Biochemist: Which surface does our minibinder cover on this Micrococcaceae tail assembly chaperone?

The target is: MADAIKVTDSTKIPAGAKKPQDRKKKVVVEDGYRVLELRGVELRIREELFDDFELLDELSYVDENPGYSGRLLRRMVGQLKYNELIEKIRDEETGRVSIEAGAQLLADLLEAATPN

The starting binder is: SELTEKEKKAKRLARFHVLIYLNFPNLSEEQYRALFKRHYKYKLPDEYDEELAEKFFKLFLKFKEKNEGKERPPKELIEEFEEILLEAYRESQ

Predicted complex (target, then binder):
């Protein structure tokens, strides 16, 4: 009975058609790494992280609370790249990185890392 | 164009569903259910309702099945599911 979701937009999107991928730099998979760019920073993320239960478990707790986003980011991209990314999102007037900015950075990283 | 703060959180919840699915595509249904219900409770603690959590999860399952095997840009998938969950959240209010 609750099938309303599948009805909403089927007429506006060609059936079976695939939209060309052209809005972000494609992820290049290279010898066990996902290679991508985020906010002008080139990142290499070990593919095995996307089969890491502890990473997945920690992601389920990541949100508006500090602590988890930073640790997760450092695990995924390493300390040096983390430092570069953090400076890209630091508020110049306050000298701080807001909780929202950090959470958005993690979300953006996951989106950029997604295989096509 | 003017989303409440809680509506914005519902959209971010939808984004989380899609990003986890795209990056961790081989979890069992039970694993996805536990993960997403826990994340929903964490993201919207004052709005947590087991019936709504199950509704969100069933919507995710239908969305996943609809798009299984298709190559679609992540941004399109995220935007689509954001609208699905936002609508369901609004209906629950």
């Amino acid at each position: 009975m609750a099938d309303a979701i599948k009805v909403t937009d089927s007429t506006k999107i060609p059936a079976g058609a695939k939209k060309p991928q052209d809005r972000k730099k494609k992820v290049v998979v290279e010898d066990g790494y996902r290679v991508l760019e985020l906010r002008g920073v080139e990142l290499r993320i070990r593919e095995e992280l996307f089969d890491d239960f502890e990473l997945l478990d920690e992601l389920s707790y990541v949100d508006e609370n500090p602590g988890y986003s930073g640790r997760l980011l450092r695990r995924m991209v390493g300390q040096l790249k983390y430092n570069e990314l953090i400076e890209k999102i630091r508020d110049e007037e306050t000298g701080r990185v807001s909780i929202e900015a950090g959470a958005q950075l993690l979300a953006d990283l996951l989106e950029a890392a997604t295989p096509n | 164009s003017e989303l409440t703060e809680k509506e914005k959180k519902a959209k971010r919840l939808a984004r989380f569903h899609v990003l986890i699915y795209l990056n961790f595509p081989n979890l069992s249904e039970e694993q996805y259910r536990a993960l997403f219900k826990r994340h929903y409770k964490y993201k919207l603690p004052d709005e947590y309702d087991e019936e709504l959590a199950e509704k969100f999860f069933k919507l995710f399952l239908k969305f996943k099945e609809k798009n299984e095997g298709k190559e679609r840009p992540p941004k399109e998938l995220i935007e689509e599911f954001e609208e699905i969950l936002l609508e369901a959240y609004r209906e629950s209010q």

Structural biologist: It covers a mostly helical patch, where the target's hydrophobic F50, L56, L59 and L110 lie among acidic D57, D63, E64 and E111. Every structure and outcome here comes from prediction, not experiment.

Biochemist: The first design changes binder R to K at position 15, N to E at position 23 and R to K at position 38. What happens?

Structural biologist: It ranks worse. Originally, both arginines form salt bridges, while N23, in helix 1, hydrogen-bonds to target R34, T114 and the L110 backbone. Glutamate cannot donate hydrogen bonds, which may matter, but the new pose is uncertain.

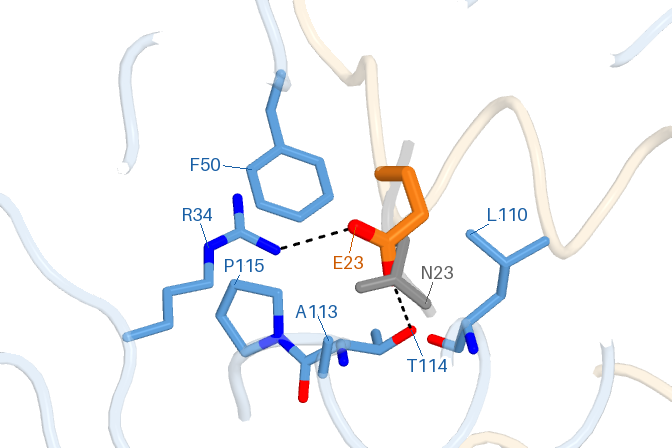
N to E at position 23, old side chain gray and new orange, with target R34, L110 and T114 in blue. In every panel, a dashed line is a polar contact in that particular model; some don't hold up in repeat predictions, and the text doesn't count them.

Biochemist: What about R to F at position 15 and N to S at position 23?

Structural biologist: Predicted affinity decreases. No reliable placement emerges, though serine may be too short to reach asparagine's partners.

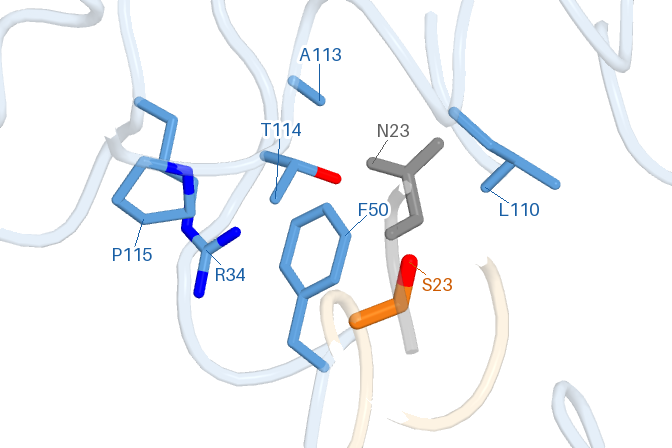
N to S at position 23, near target R34, F50 and T114.

Biochemist: And R to L at position 15, F to Y at position 16 and H to R at position 39?

Structural biologist: This ranks far better and becomes the current lead. The binder shifts, and Y16 packs against target V62, D63, A107 and L110, whereas phenylalanine met L59 and S60. In helix 2, R39 gains a salt bridge to target D63, while L15 gives up arginine's bridges. No single substitution can be credited.

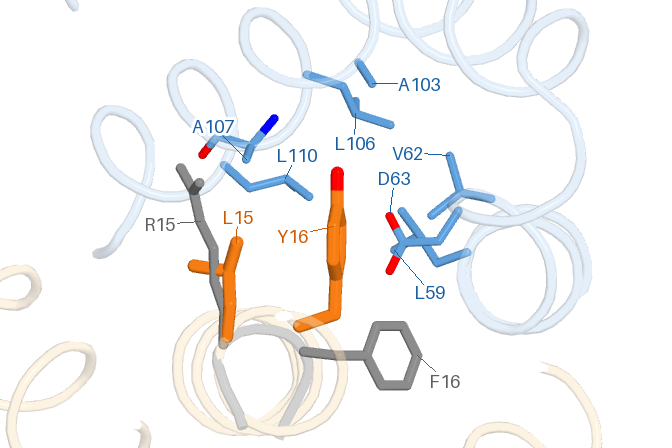
F to Y at position 16 and R to L at position 15, near target V62 and A107, with the old binder overlaid on the new pose.

Biochemist: From there, R to L at position 12 and L to K at position 35?

Structural biologist: The predicted effect is strongly negative. The geometry is unresolved, but this removes R12's bridge to target D63 and puts a charge where leucine met target L56.

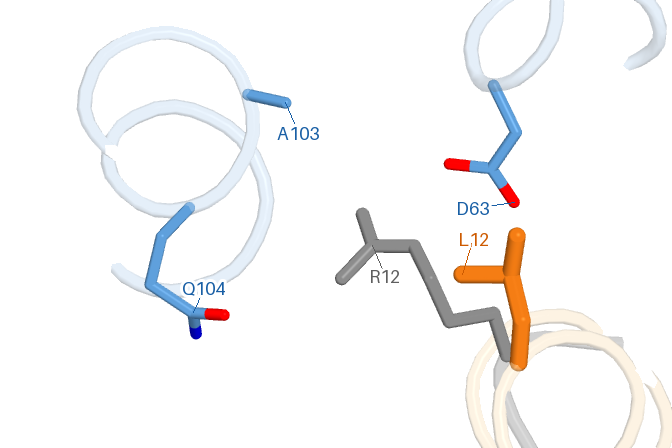
R to L at position 12, overlaid on the earlier pose near target D63.

Biochemist: Y to M at position 16 with F to L at position 24?

Structural biologist: Predicted affinity is much lower, with no dependable pose. In the current lead, the loop residue F24 covers target F50, L56 and L59, so lost packing may contribute.

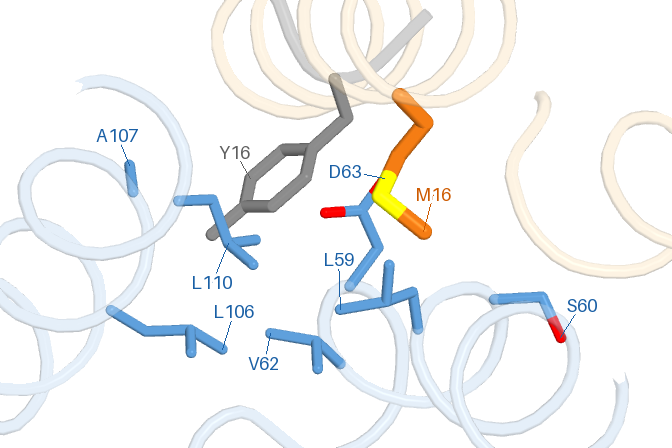
Y to M at position 16, near target V62, D63 and L110.

Biochemist: And Y to L at position 16 with F to M at position 24?

Structural biologist: That pair is predicted to be harmless, though it is not kept. L16 only grazes the target, but M24 retains target F50 and L56, and binder I20 picks up target L59. Neither ring seems indispensable.

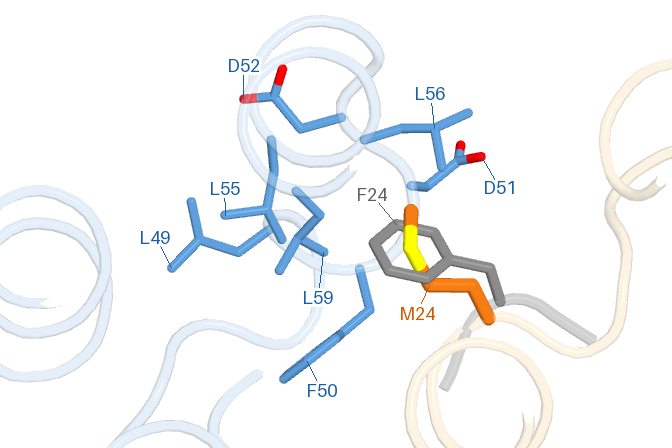
F to M at position 24, near target F50 and L56.

Biochemist: R to H at position 12, L to I at position 35 and K to Q at position 75?

Structural biologist: The design ranks worse. I35 still meets target L56, and position 75 remains peripheral. Losing R12's bridge to target D63 and N23's hydrogen bond to target T114 may explain it.

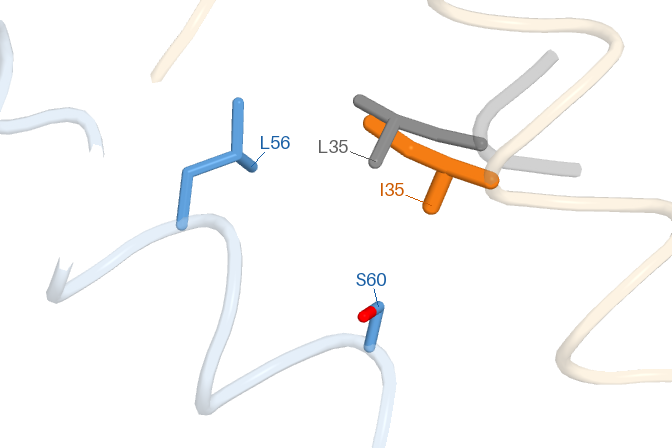
L to I at position 35, beside target L56 and S60.

Biochemist: L to I at position 19, P to N at position 74 and K to R at position 75?

Structural biologist: Predicted affinity decreases sharply. The binder cannot be placed reliably; perhaps this disturbs L19's fit against target A107, L110 and E111, or P74's against target T114.

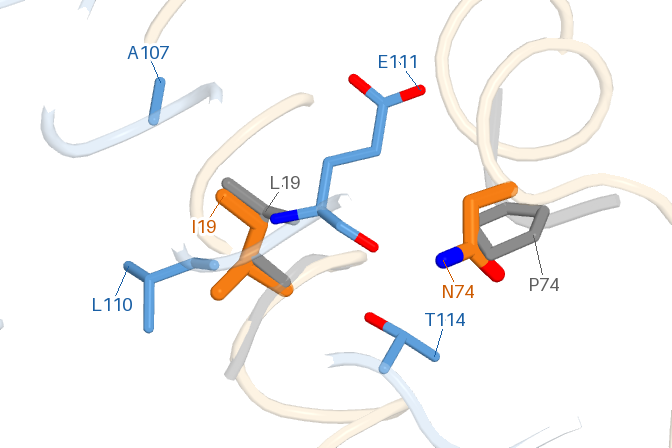
P to N at position 74 and L to I at position 19, overlaid on the earlier pose near target L110 and T114.

Biochemist: How about L to F at position 35 and K to A at position 43?

Structural biologist: The predicted effect is positive, making this the current lead. From helix 2, F35 reaches beyond target L56 to L59 and S60. A43 loses a bridge to target D63, and binder R12 switches to target E100 and Q104. Broader packing may help.

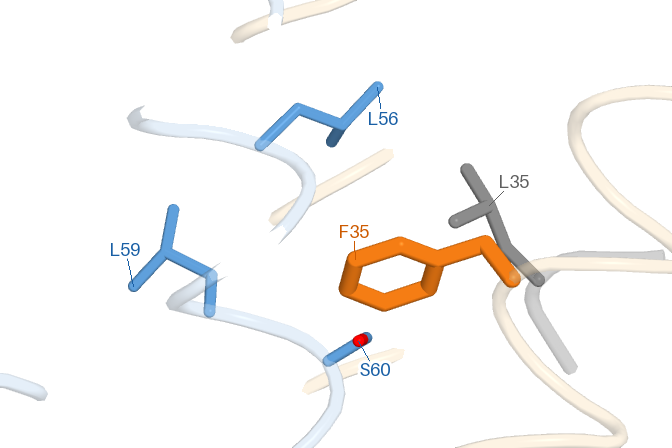
L to F at position 35, beside target L56, L59 and S60.

Biochemist: R to K at position 12 and R to S at position 39?

Structural biologist: Together they are predicted to be harmful. K12 bridges to target D63 instead of E100, while S39 loses arginine's bridge to D63 and hydrogen bond to the target's L59 backbone. Serine probably lacks the reach and charge.

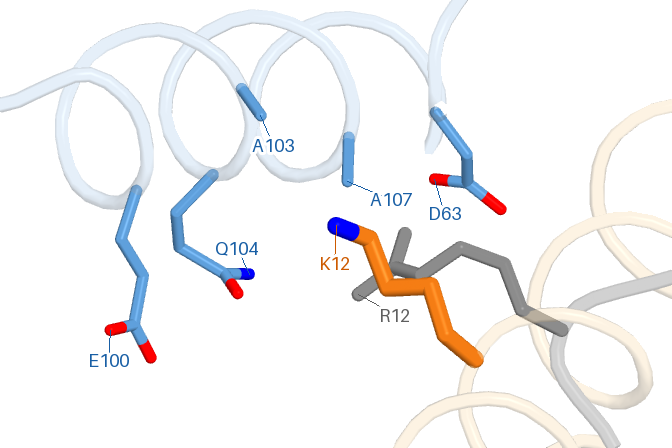
R to K at position 12, near target D63, E100 and Q104.

Biochemist: L to K at position 19 and F to Y at position 24?

Structural biologist: That ranks far worse, without a trustworthy pose. Both add polar groups at largely hydrophobic contacts, where shedding water could be costly.

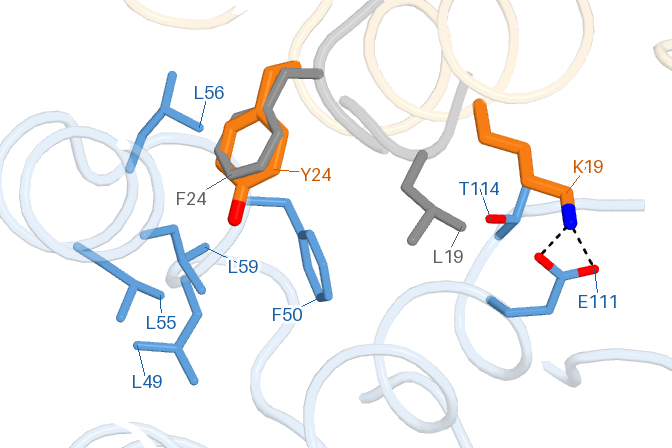
F to Y at position 24 and L to K at position 19, near target F50, L56 and E111.

Biochemist: F to L at position 35, Y to Q at position 42 and D to E at position 46?

Structural biologist: Predicted affinity increases, and all three carry forward. In a shifted pose, L35 meets only target L56, Q42 keeps target Y61 but loses E64, and binder E46 makes no lasting contact. Binder R38 gains packing and a hydrogen bond with target Y61, which may compensate.

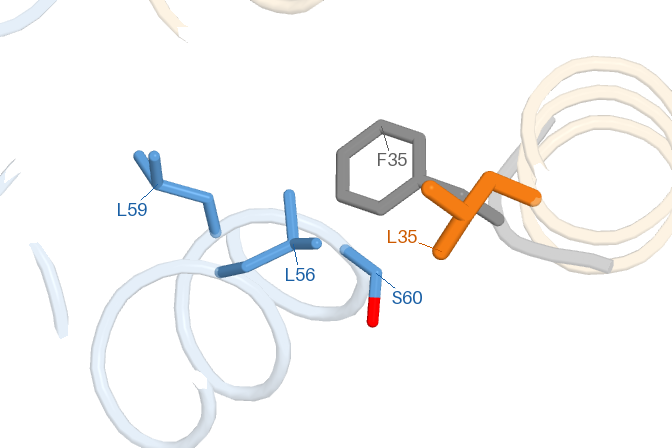
F to L at position 35, beside target L56, L59 and S60.

Biochemist: Y to M at position 16, L to F at position 35 and P to A at position 74?

Structural biologist: The predicted effect is negative. F35 regains its broader packing, but M16 loses target V62 and L110, and A74 loses target V7 and K24. Those losses may outweigh the gain.

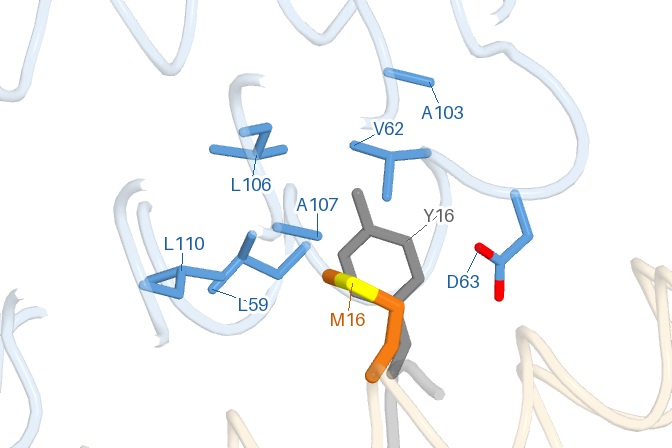
Y to M at position 16, near target V62, A107 and L110.

Biochemist: Y to L at position 21, K to Q at position 70 and P to S at position 74?

Structural biologist: Predicted affinity is lower. L21 loses tyrosine's contacts with target I5, and Q70 loses a marginal contact. In helix 4, S74 hydrogen-bonds to target E111 but gives up proline's packing against target V7, K24 and T114, possibly a poor trade.

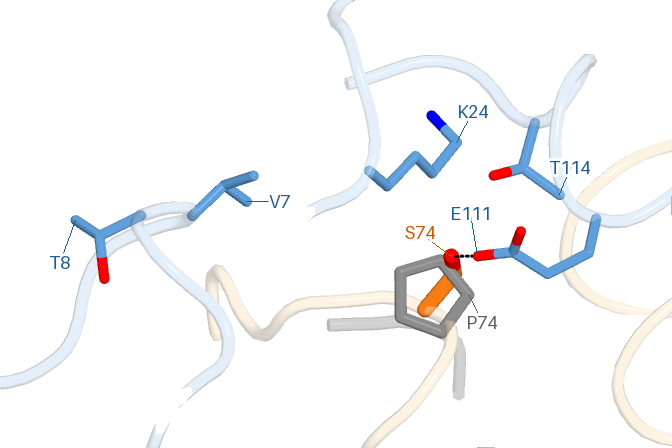
P to S at position 74, near target V7, K24, E111 and T114.

Biochemist: H to Q at position 17 and L to F at position 44?

Structural biologist: The pair is predicted to be helpful and joins the current lead. Neither position steadily touches the target, before or after, so direct contacts don't explain it. Elsewhere, binder K9 and R12 engage target E64.

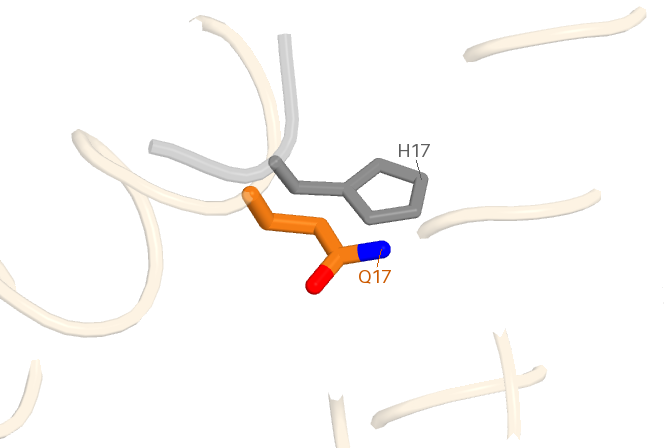
H to Q at position 17, with no target residue close enough to draw.

Biochemist: N to F at position 23, R to Q at position 39 and P to I at position 73?

Structural biologist: It ranks far worse. F23 adds packing with target L55 and M76, and I73 reaches the target's R23. However, N23's hydrogen bonds and R39's bridge to target D63 vanish, suggesting that the extra packing cannot replace them.

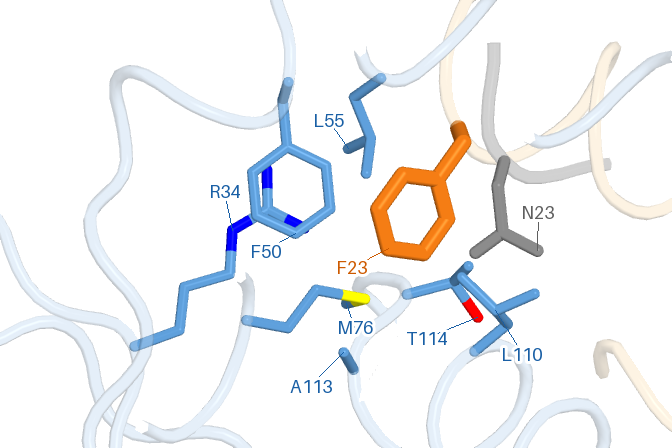
N to F at position 23, near target R34, F50, L55 and M76.

Biochemist: Q to M at position 42 and K to D at position 75?

Structural biologist: Predicted affinity is essentially unchanged, so the current lead stays. M42 still rests against target Y61 and E64 but loses a hydrogen bond to the S60 backbone. D75 sits near the like-charged target E111, apparently tolerably.

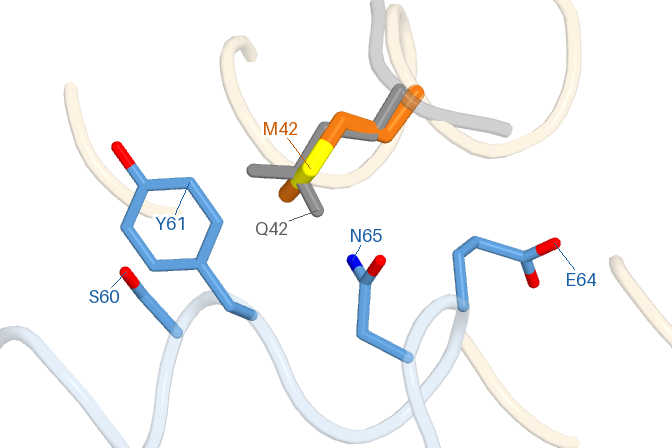
Q to M at position 42, near target S60, Y61 and E64.

Biochemist: Which design is best overall?

Structural biologist: The current lead, which ranks far better than the start and has a confidently predicted interface. It carries L15, Y16, Q17, R39, Q42, A43, F44 and E46.

Its sequence is: SELTEKEKKAKRLALYQVLIYLNFPNLSEEQYRALFKRRYKQAFPEEYDEELAEKFFKLFLKFKEKNEGKERPPKELIEEFEEILLEAYRESQ

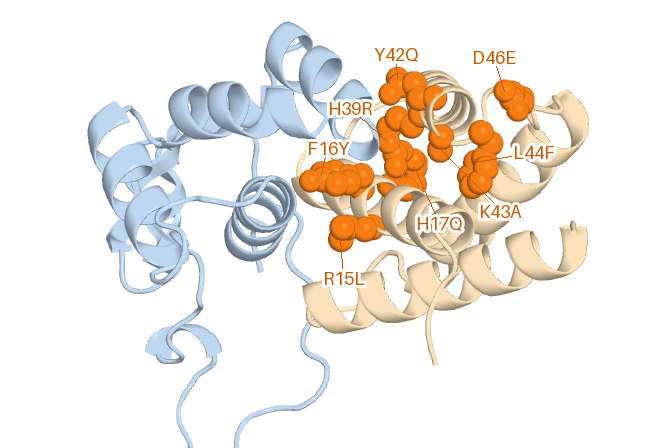
The final complex, target pale blue and binder pale orange, with substituted side chains as orange spheres.

Biochemist: So what does this target want from a binder?

Structural biologist: The predictions favor a hydrophobic center: binder L19 against target A107 and L110, F24 or perhaps methionine against target F50 and L56, and leucine or phenylalanine at position 35. Around it, they favor Y16 and P74 for packing, N23 for hydrogen bonds, and arginines at positions 12, 38 and 39 facing target E64, D57 and D63.

They disfavor charges at positions 19 and 35, replacing N23, and shortening R39. Because the substitutions come in groups, each preference remains an inference.